Engineer: The target is a YopX protein domain-containing protein.

Target sequence: MVKPNIKEHDVVEFLDDFDSIIPTHFFFAFDDKNNFKKGDRGCVINVDGEYLVHAAESLFVAELEDVEDIVKVVGSISDNNPLNLYEGEKYFLSSYKGKTIERELILDNIDKTSYLFVDEDDEYDSYLISFCYVEEGDIKEL

Starting minibinder: PTRKEQLIAVAQRQITFIERRGDPKFDETLASLKSVLAEAEAADPDDEEELDRLGNLLIRNASKILSLLN

Predicted complex (target, then binder):
């Protein structure tokens, strides 16, 4: 049987809920259990040769082979920095996932699936912005 | 588990993950995680604002870890 052609940088959407124990070699996650819901999106990433589906907001991680039958490809990320942003620079975060934010924030970090924005004066006041959900107009140059 | 217990467990998992690799590129993040772990252990379990702050620090550290992985 030919496997679906799901590849690194694909954006997938869950067609069903997925709950499982996160393998111990992914101890960087917040939870020891995945909790993906139907309609959730994830980014396909490669970490140390393993293909994973990662949801930035919750840091949930599923092995691609475990979920490939219950996801569909809904898009693709062109590279690891789809909006060509620069760490350390200040941006205007206008919205995210349809919610108004309207804040000037510093781009603190770009990881494999997300932008981490922090307040200039309070690094604990942060927003994790997933490549799987971010839209072109969500983040604006100042 | 309580919110405090969750934060402690997450910090410990992230520390273990980094220490297994032994790679100096994680040194700054490891120092932050050890500080967060100590603060979480000392935190009042009813101090929601402090626990939220520590959670945000763990999110930041997890993002740094993910950005440094190959």
């Amino acid at each position: 049987m030919v496997k679906p052609n799901i590849k690194e940088h694909d954006v997938v959407e869950f067609l069903d809920d997925f709950d499982s124990i996160i393998p111990t070699h992914f101890f960087f996650a917040f939870d020891d259990k995945n909790n993906f819901k139907k309609g959730d999106r994830g980014c396909v990433i490669n970490v140390d040769g393993e293909y994973l589906v990662h949801a930035a907001e919750s840091l949930f991680v599923a092995e691609l082979e475990d979920v490939e039958d219950i996801v569909k490809v809904v898009g693709s990320i062109s590279d690891n920095n789809p909006l060509n942003l620069y760490e350390g620079e200040k941006y205007f975060l206008s919205s995210y996932k349809g919610k108004t934010i309207e804040r000037e924030l510093i781009l603190d970090n770009i990881d494999k699936t997300s932008y981490l924005f922090v307040d200039e004066d309070d690094e604990y006041d942060s927003y994790l912005i997933s490549f799987c959900y971010v839209e072109e107009g969500d983040i604006k140059e100042l | 588990p309580t919110r405090k217990e969750q934060l402690i467990a997450v910090a410990q998992r992230q520390i273990t993950f980094i220490e297994r690799r032994g790679d100096p590129k994680f040194d700054e993040t490891l120092a932050s995680l050890k500080s967060v772990l100590a603060e979480a252990e000392a935190a009042d379990p009813d101090d929601e604002e402090e626990l939220d702050r520590l959670g945000n620090l763990l999110i930041r550290n997890a993002s740094k870890i993910l950005s440094l992985l190959n």

Analyst: All structures and binding effects discussed here are computed predictions, and none is a measurement.

Engineer: Is binding lower or higher after the binder mutations L57→Y/S67→I?

Analyst: Much lower, by prediction, with no reliable pose. On helix 3, L57 rests against target Y124, while S67 hydrogen-bonds to target N109 and touches D111. Isoleucine has no hydroxyl for that polar patch, and tyrosine may crowd Y124; either could be responsible. The starting sequence remains the working design.

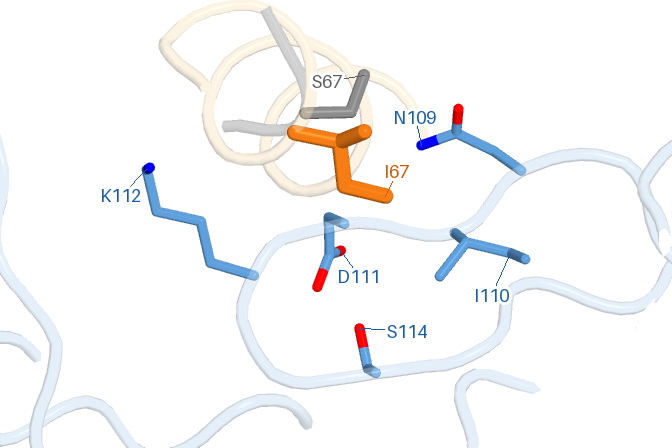
S67→I is overlaid on the earlier pose near target N109 and D111, with the old side chain gray, the new one orange and target residues blue. Dashes in these pictures mark polar contacts in a single prediction; the discussion ignores those that don't recur across predictions.

Engineer: How would binding shift with T16→A/K64→R?

Analyst: It would probably not shift. Position 16, on helix 1, has no stable target contact either way. On helix 3, arginine keeps lysine's salt bridge to target D108 and its packing on N109, though it loses the hydrogen bond to the D108 backbone. Keeping the positive charge may be enough. Neither mutation is kept.

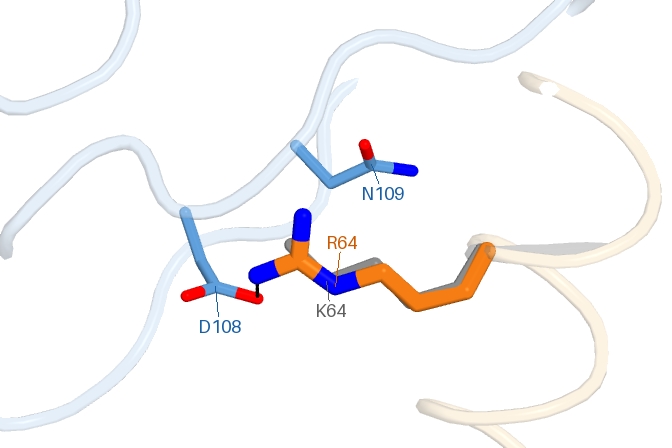
K64→R is shown with target D108 and N109.

Engineer: Briefly: Q14→L/N70→K and binding?

Analyst: Predicted binding suffers badly, and no dependable pose emerges. Q14 on helix 1 lies against target F28, and the terminal N70 makes a backbone-to-backbone hydrogen bond with target D48. Leucine could in principle pack there and lysine has the same backbone, so these contacts don't explain the loss. We drop both.

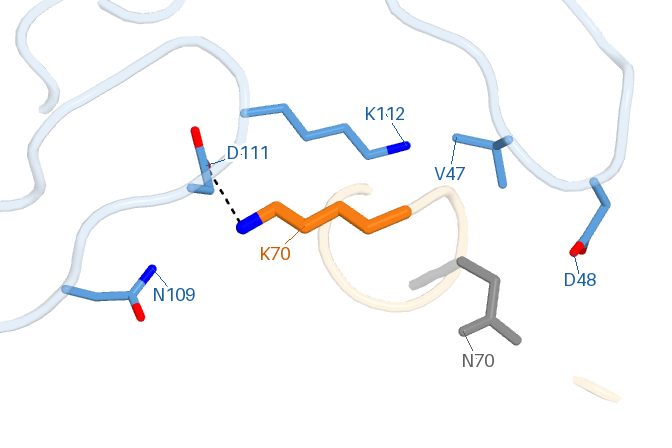
N70→K is shown near target V47, D48 and K112.

Engineer: Is binding lower or higher after F17→Y/N56→G?

Analyst: Higher, the prediction says. On helix 1, F17 packs against target H25, F27 and F28, whereas tyrosine packs only on F27. On helix 3, glycine gives up asparagine's hydrogen bond to the target's Y124 backbone and just grazes that residue. Thinner contacts don't account for a gain, and neither mutation can take sole credit. This becomes the working design.

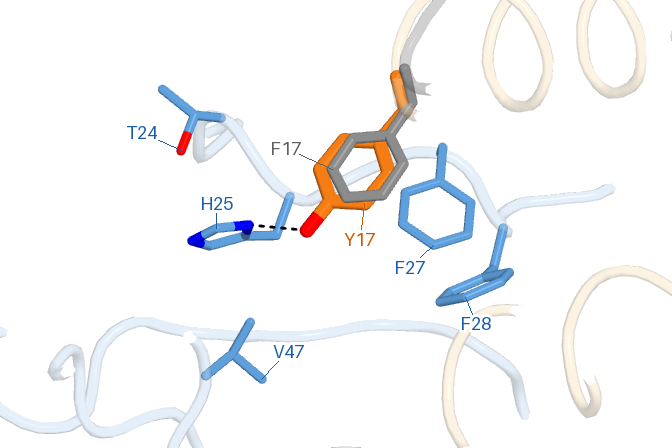
F17→Y is shown with target H25, F27 and F28.

Engineer: What would P1→R/L69→A do to binding?

Analyst: It would probably strengthen it. Position 1 makes no lasting target contact before or after. In the binder's tail, L69 packs on target V47 and hydrogen-bonds through its backbone to K112; alanine only brushes them. Meanwhile, binder R13 gains contacts with target T24 and F26, including a hydrogen bond to the T24 backbone. A smaller tail residue may let the binder settle differently, though its effect isn't isolated. Both mutations carry forward.

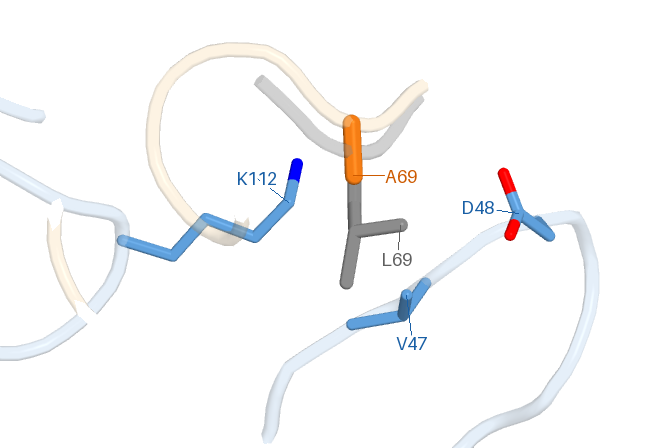
L69→A is shown with target V47, D48 and K112.

Engineer: And Y17→F/R53→L?

Analyst: That impairs predicted binding. In the working design, Y17 now hydrogen-bonds to target D48 as well as packing on F27. Phenylalanine, lacking the hydroxyl, lies against F27 and V47 instead. Position 53 on helix 3 packs on target Y124 with either side chain. Binder R13 also loses its hold on target T24's backbone, F26 and F27. The missing hydroxyl may contribute, but so may the lost arginine. The working design stands.

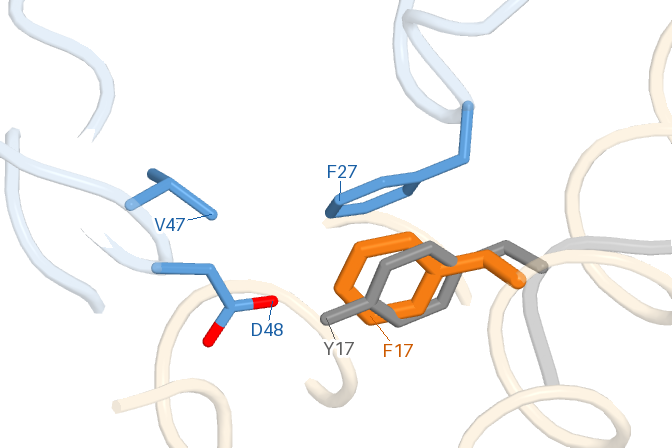
Y17→F is shown with target F27, V47 and D48.

Engineer: Does binding end up lower or higher with I59→R/R60→I?

Analyst: Lower, as modelled. On helix 3, I59 sits against the target's hydrophobic F30, L59 and L128; arginine retains L128 and hydrogen-bonds to S126. Binder R60 forms salt bridges with target D108 and E123, which isoleucine gives up while packing on L116 and V118. The pair puts charge by a greasy patch and removes it from an acidic one, a plausible double mismatch. Neither is adopted.

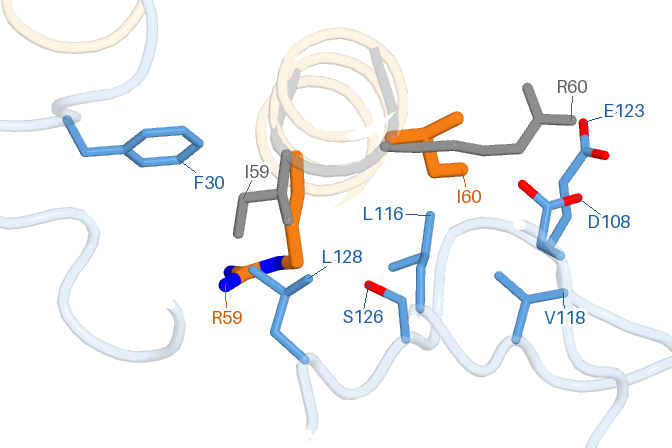
I59→R/R60→I is shown with target F30, D108, L116, E123 and L128.

Engineer: How would binding respond to V10→K/L66→F?

Analyst: It would likely weaken sharply, with no trustworthy pose. V10 on helix 1 touches target F30, and L66 on helix 3 nestles among target F27, F28, D111 and K112. Lysine brings charge to a hydrophobic contact, and phenylalanine may be too bulky for leucine's space. Both are discarded.

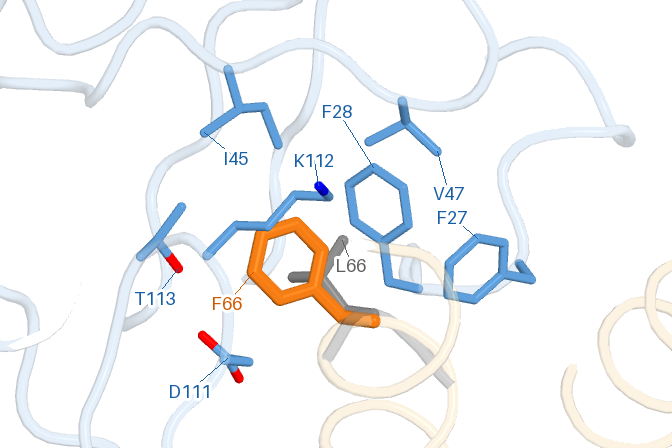
L66→F is overlaid on the earlier pose among target F27, F28, D111 and K112.

Engineer: Briefly: Q14→G/Y17→W?

Analyst: Essentially no predicted effect. Q14, now packing on target F27, loses most of that contact as glycine. Tryptophan at 17 stays on F27 but lacks tyrosine's hydrogen bond to target D48. That bond therefore seems dispensable, at least in this pairing, perhaps because the larger ring compensates. The working design is unchanged.

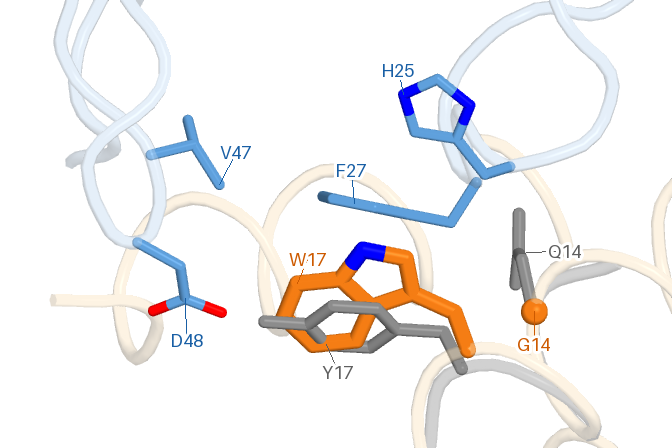
Q14→G/Y17→W is shown with target F27 and D48.

Engineer: Is binding lower or higher after R13→Y/N70→Y?

Analyst: Far lower, by prediction. R13 on helix 1 hydrogen-bonds to the backbone of target T24 and A29; tyrosine loses those bonds and lies against H25 and F26. At the tail, Y70 loses the backbone bond to target D48 and only skims that area. Binder V10 also moves from target F30 to F28, and Q14 and Y17 leave F27, suggesting a disturbed fit along helix 1. We keep neither.

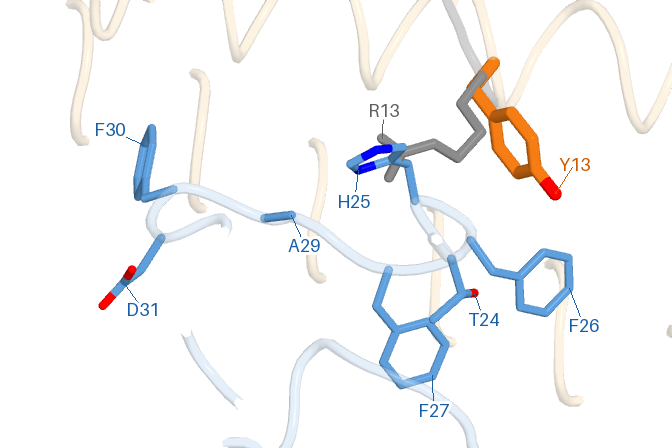
R13→Y is shown with target T24, H25, F26 and A29.

Engineer: What if the binder takes on L66→N/A69→D?

Analyst: Binding would likely weaken greatly, and the pose becomes uncertain. Asparagine puts a polar amide where leucine meets the rings of target F27 and F28. Aspartate replaces an alanine that hardly reaches target V47 and K112, adding negative charge near the target's D48. Either could be costly, and both are dropped.

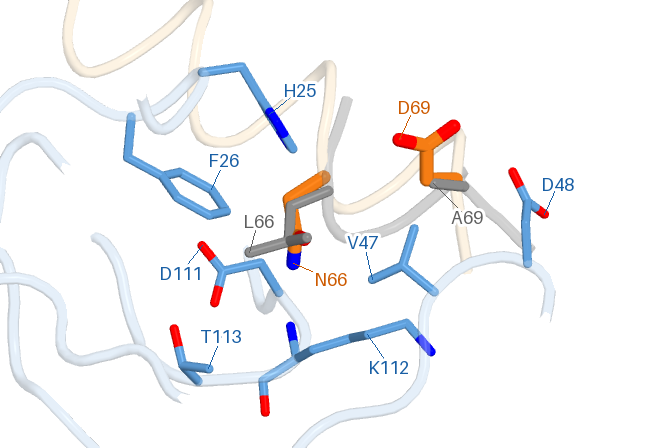
L66→N/A69→D is shown with target V47, D48, D111 and K112.

Engineer: And binding with K64→S/A69→S?

Analyst: Predicted to be severely impaired, with no reliable pose. Serine at 64 is short and uncharged, so it cannot replace the salt bridge to target D108 that lysine and arginine both make. That seems the likelier cause, although the added hydroxyl at 69, near target V47, cannot be excluded. The working design stays.

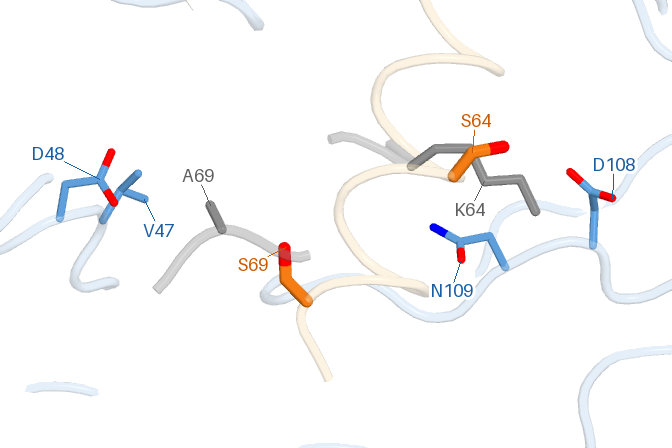
K64→S/A69→S is overlaid on the earlier pose with target V47, D48, D108 and N109.

Engineer: Lower or higher after R20→K/I59→V?

Analyst: Neither; predicted binding is essentially the same. Position 20 on helix 1 has no persistent target contact with either residue. Valine at 59 loses target L59 but still packs on F30 and L128, so a slightly smaller branched hydrophobe appears adequate. These mutations are not carried forward.

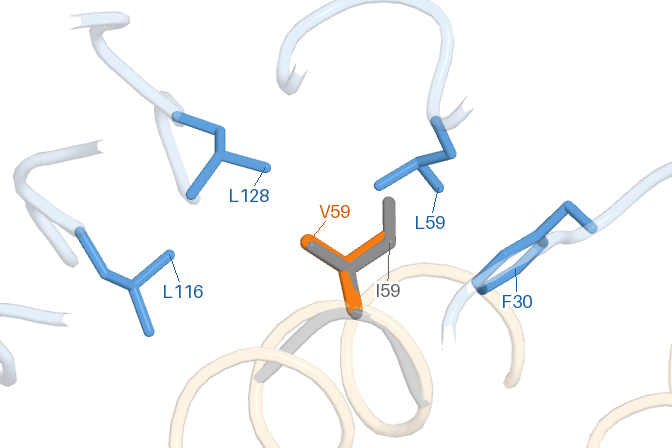
I59→V is shown with target F30, L59 and L128.

Engineer: How would binding shift with G56→Q/K64→T?

Analyst: It would likely weaken a great deal, with no convincing pose. Threonine, like serine, removes the charge facing target D108. Glutamine also adds bulk where glycine just grazes target Y124. The result fits a need for positive charge at 64, without isolating it. Both are set aside.

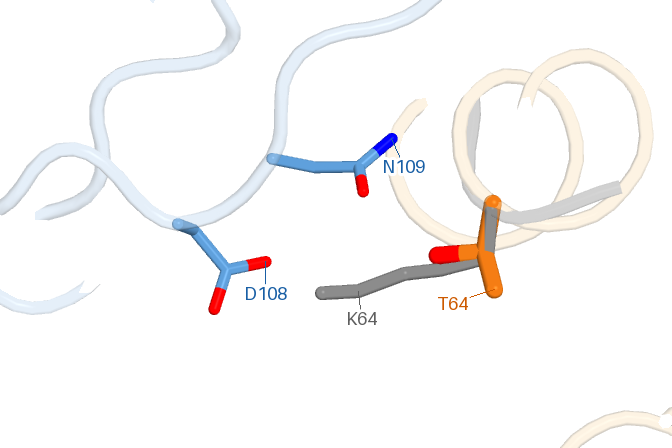
K64→T is overlaid on the earlier pose beside target D108 and N109.

Engineer: Briefly: G56→E/I59→M?

Analyst: A large predicted loss, again without a dependable pose. Glutamate brings bulk and negative charge toward target Y124, whose neighbours E123 and D125 are acidic. Methionine stays hydrophobic but is longer and unbranched, and may fit target F30, L59 and L128 less well than isoleucine. Neither is kept.

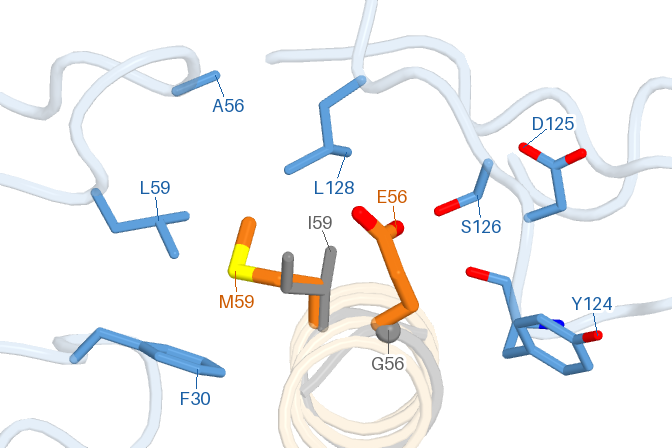
G56→E/I59→M is overlaid on the earlier pose with target F30, L59, Y124, D125 and L128.

Engineer: Is binding lower or higher after R13→W/G55→K?

Analyst: Higher, by prediction. Tryptophan keeps a hydrogen bond to the target's T24 backbone and packs on T24 and H25, while giving up arginine's contacts with F26, F27 and A29. Its ring NH may supply the bond that tyrosine did not make. On helix 3, G55 scarcely reaches target F30, whereas lysine packs against it, presumably through its hydrocarbon stem. Either or both may help, and this becomes the working design.

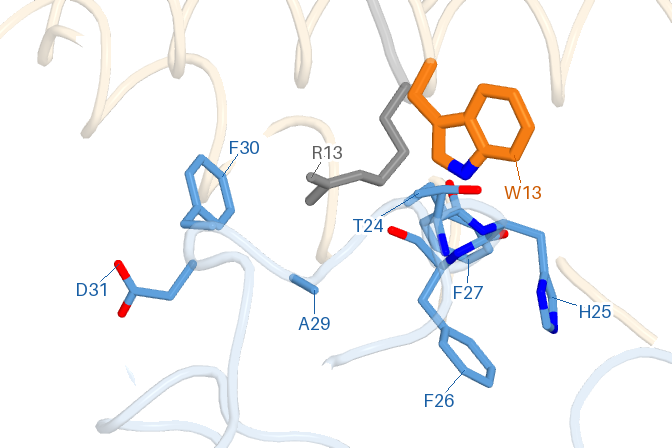
R13→W is shown with target T24, H25, F26, F27 and A29.

Engineer: Which design is best overall?

Analyst: That last one, carrying P1→R/R13→W/F17→Y/G55→K/N56→G/L69→A. Its predicted binding is far better than the starting design's, and its interface is modelled with confidence.

Final sequence: RTRKEQLIAVAQWQITYIERRGDPKFDETLASLKSVLAEAEAADPDDEEELDRLKGLLIRNASKILSLAN

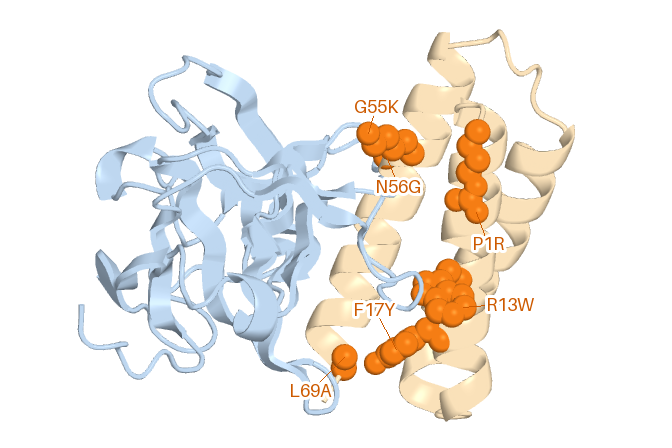
The final complex shows the target in pale blue and the binder in pale orange, with side chains that differ from the start as orange spheres.

Engineer: So what does this target want from a binder?

Analyst: The predictions favor hydrophobic packing on its aromatic loop, with positive charge facing its acidic residues. Binder V10, L58 and the K55 side chain cover target F30, joined by a branched hydrophobe at 59, isoleucine or valine. Leucine at 66 fits against target F27 and F28. Tryptophan suits position 13, by target T24 and H25, and tyrosine or tryptophan suits 17, by F27.

On the polar side, they favor arginine at 60 for target D108 and E123, and lysine or arginine at 64 for D108. The best design also retains R21 against target D48, S63 and S67 near N109 and D111, and N70 at the tail, with glycine at 56 and alanine at 69.

They argue against removing the charges at 60 and 64, placing charge at 10 or 59, making 66 bulkier or polar, or putting long side chains at 56. Since every mutation came paired with another, these single-position preferences remain inferences.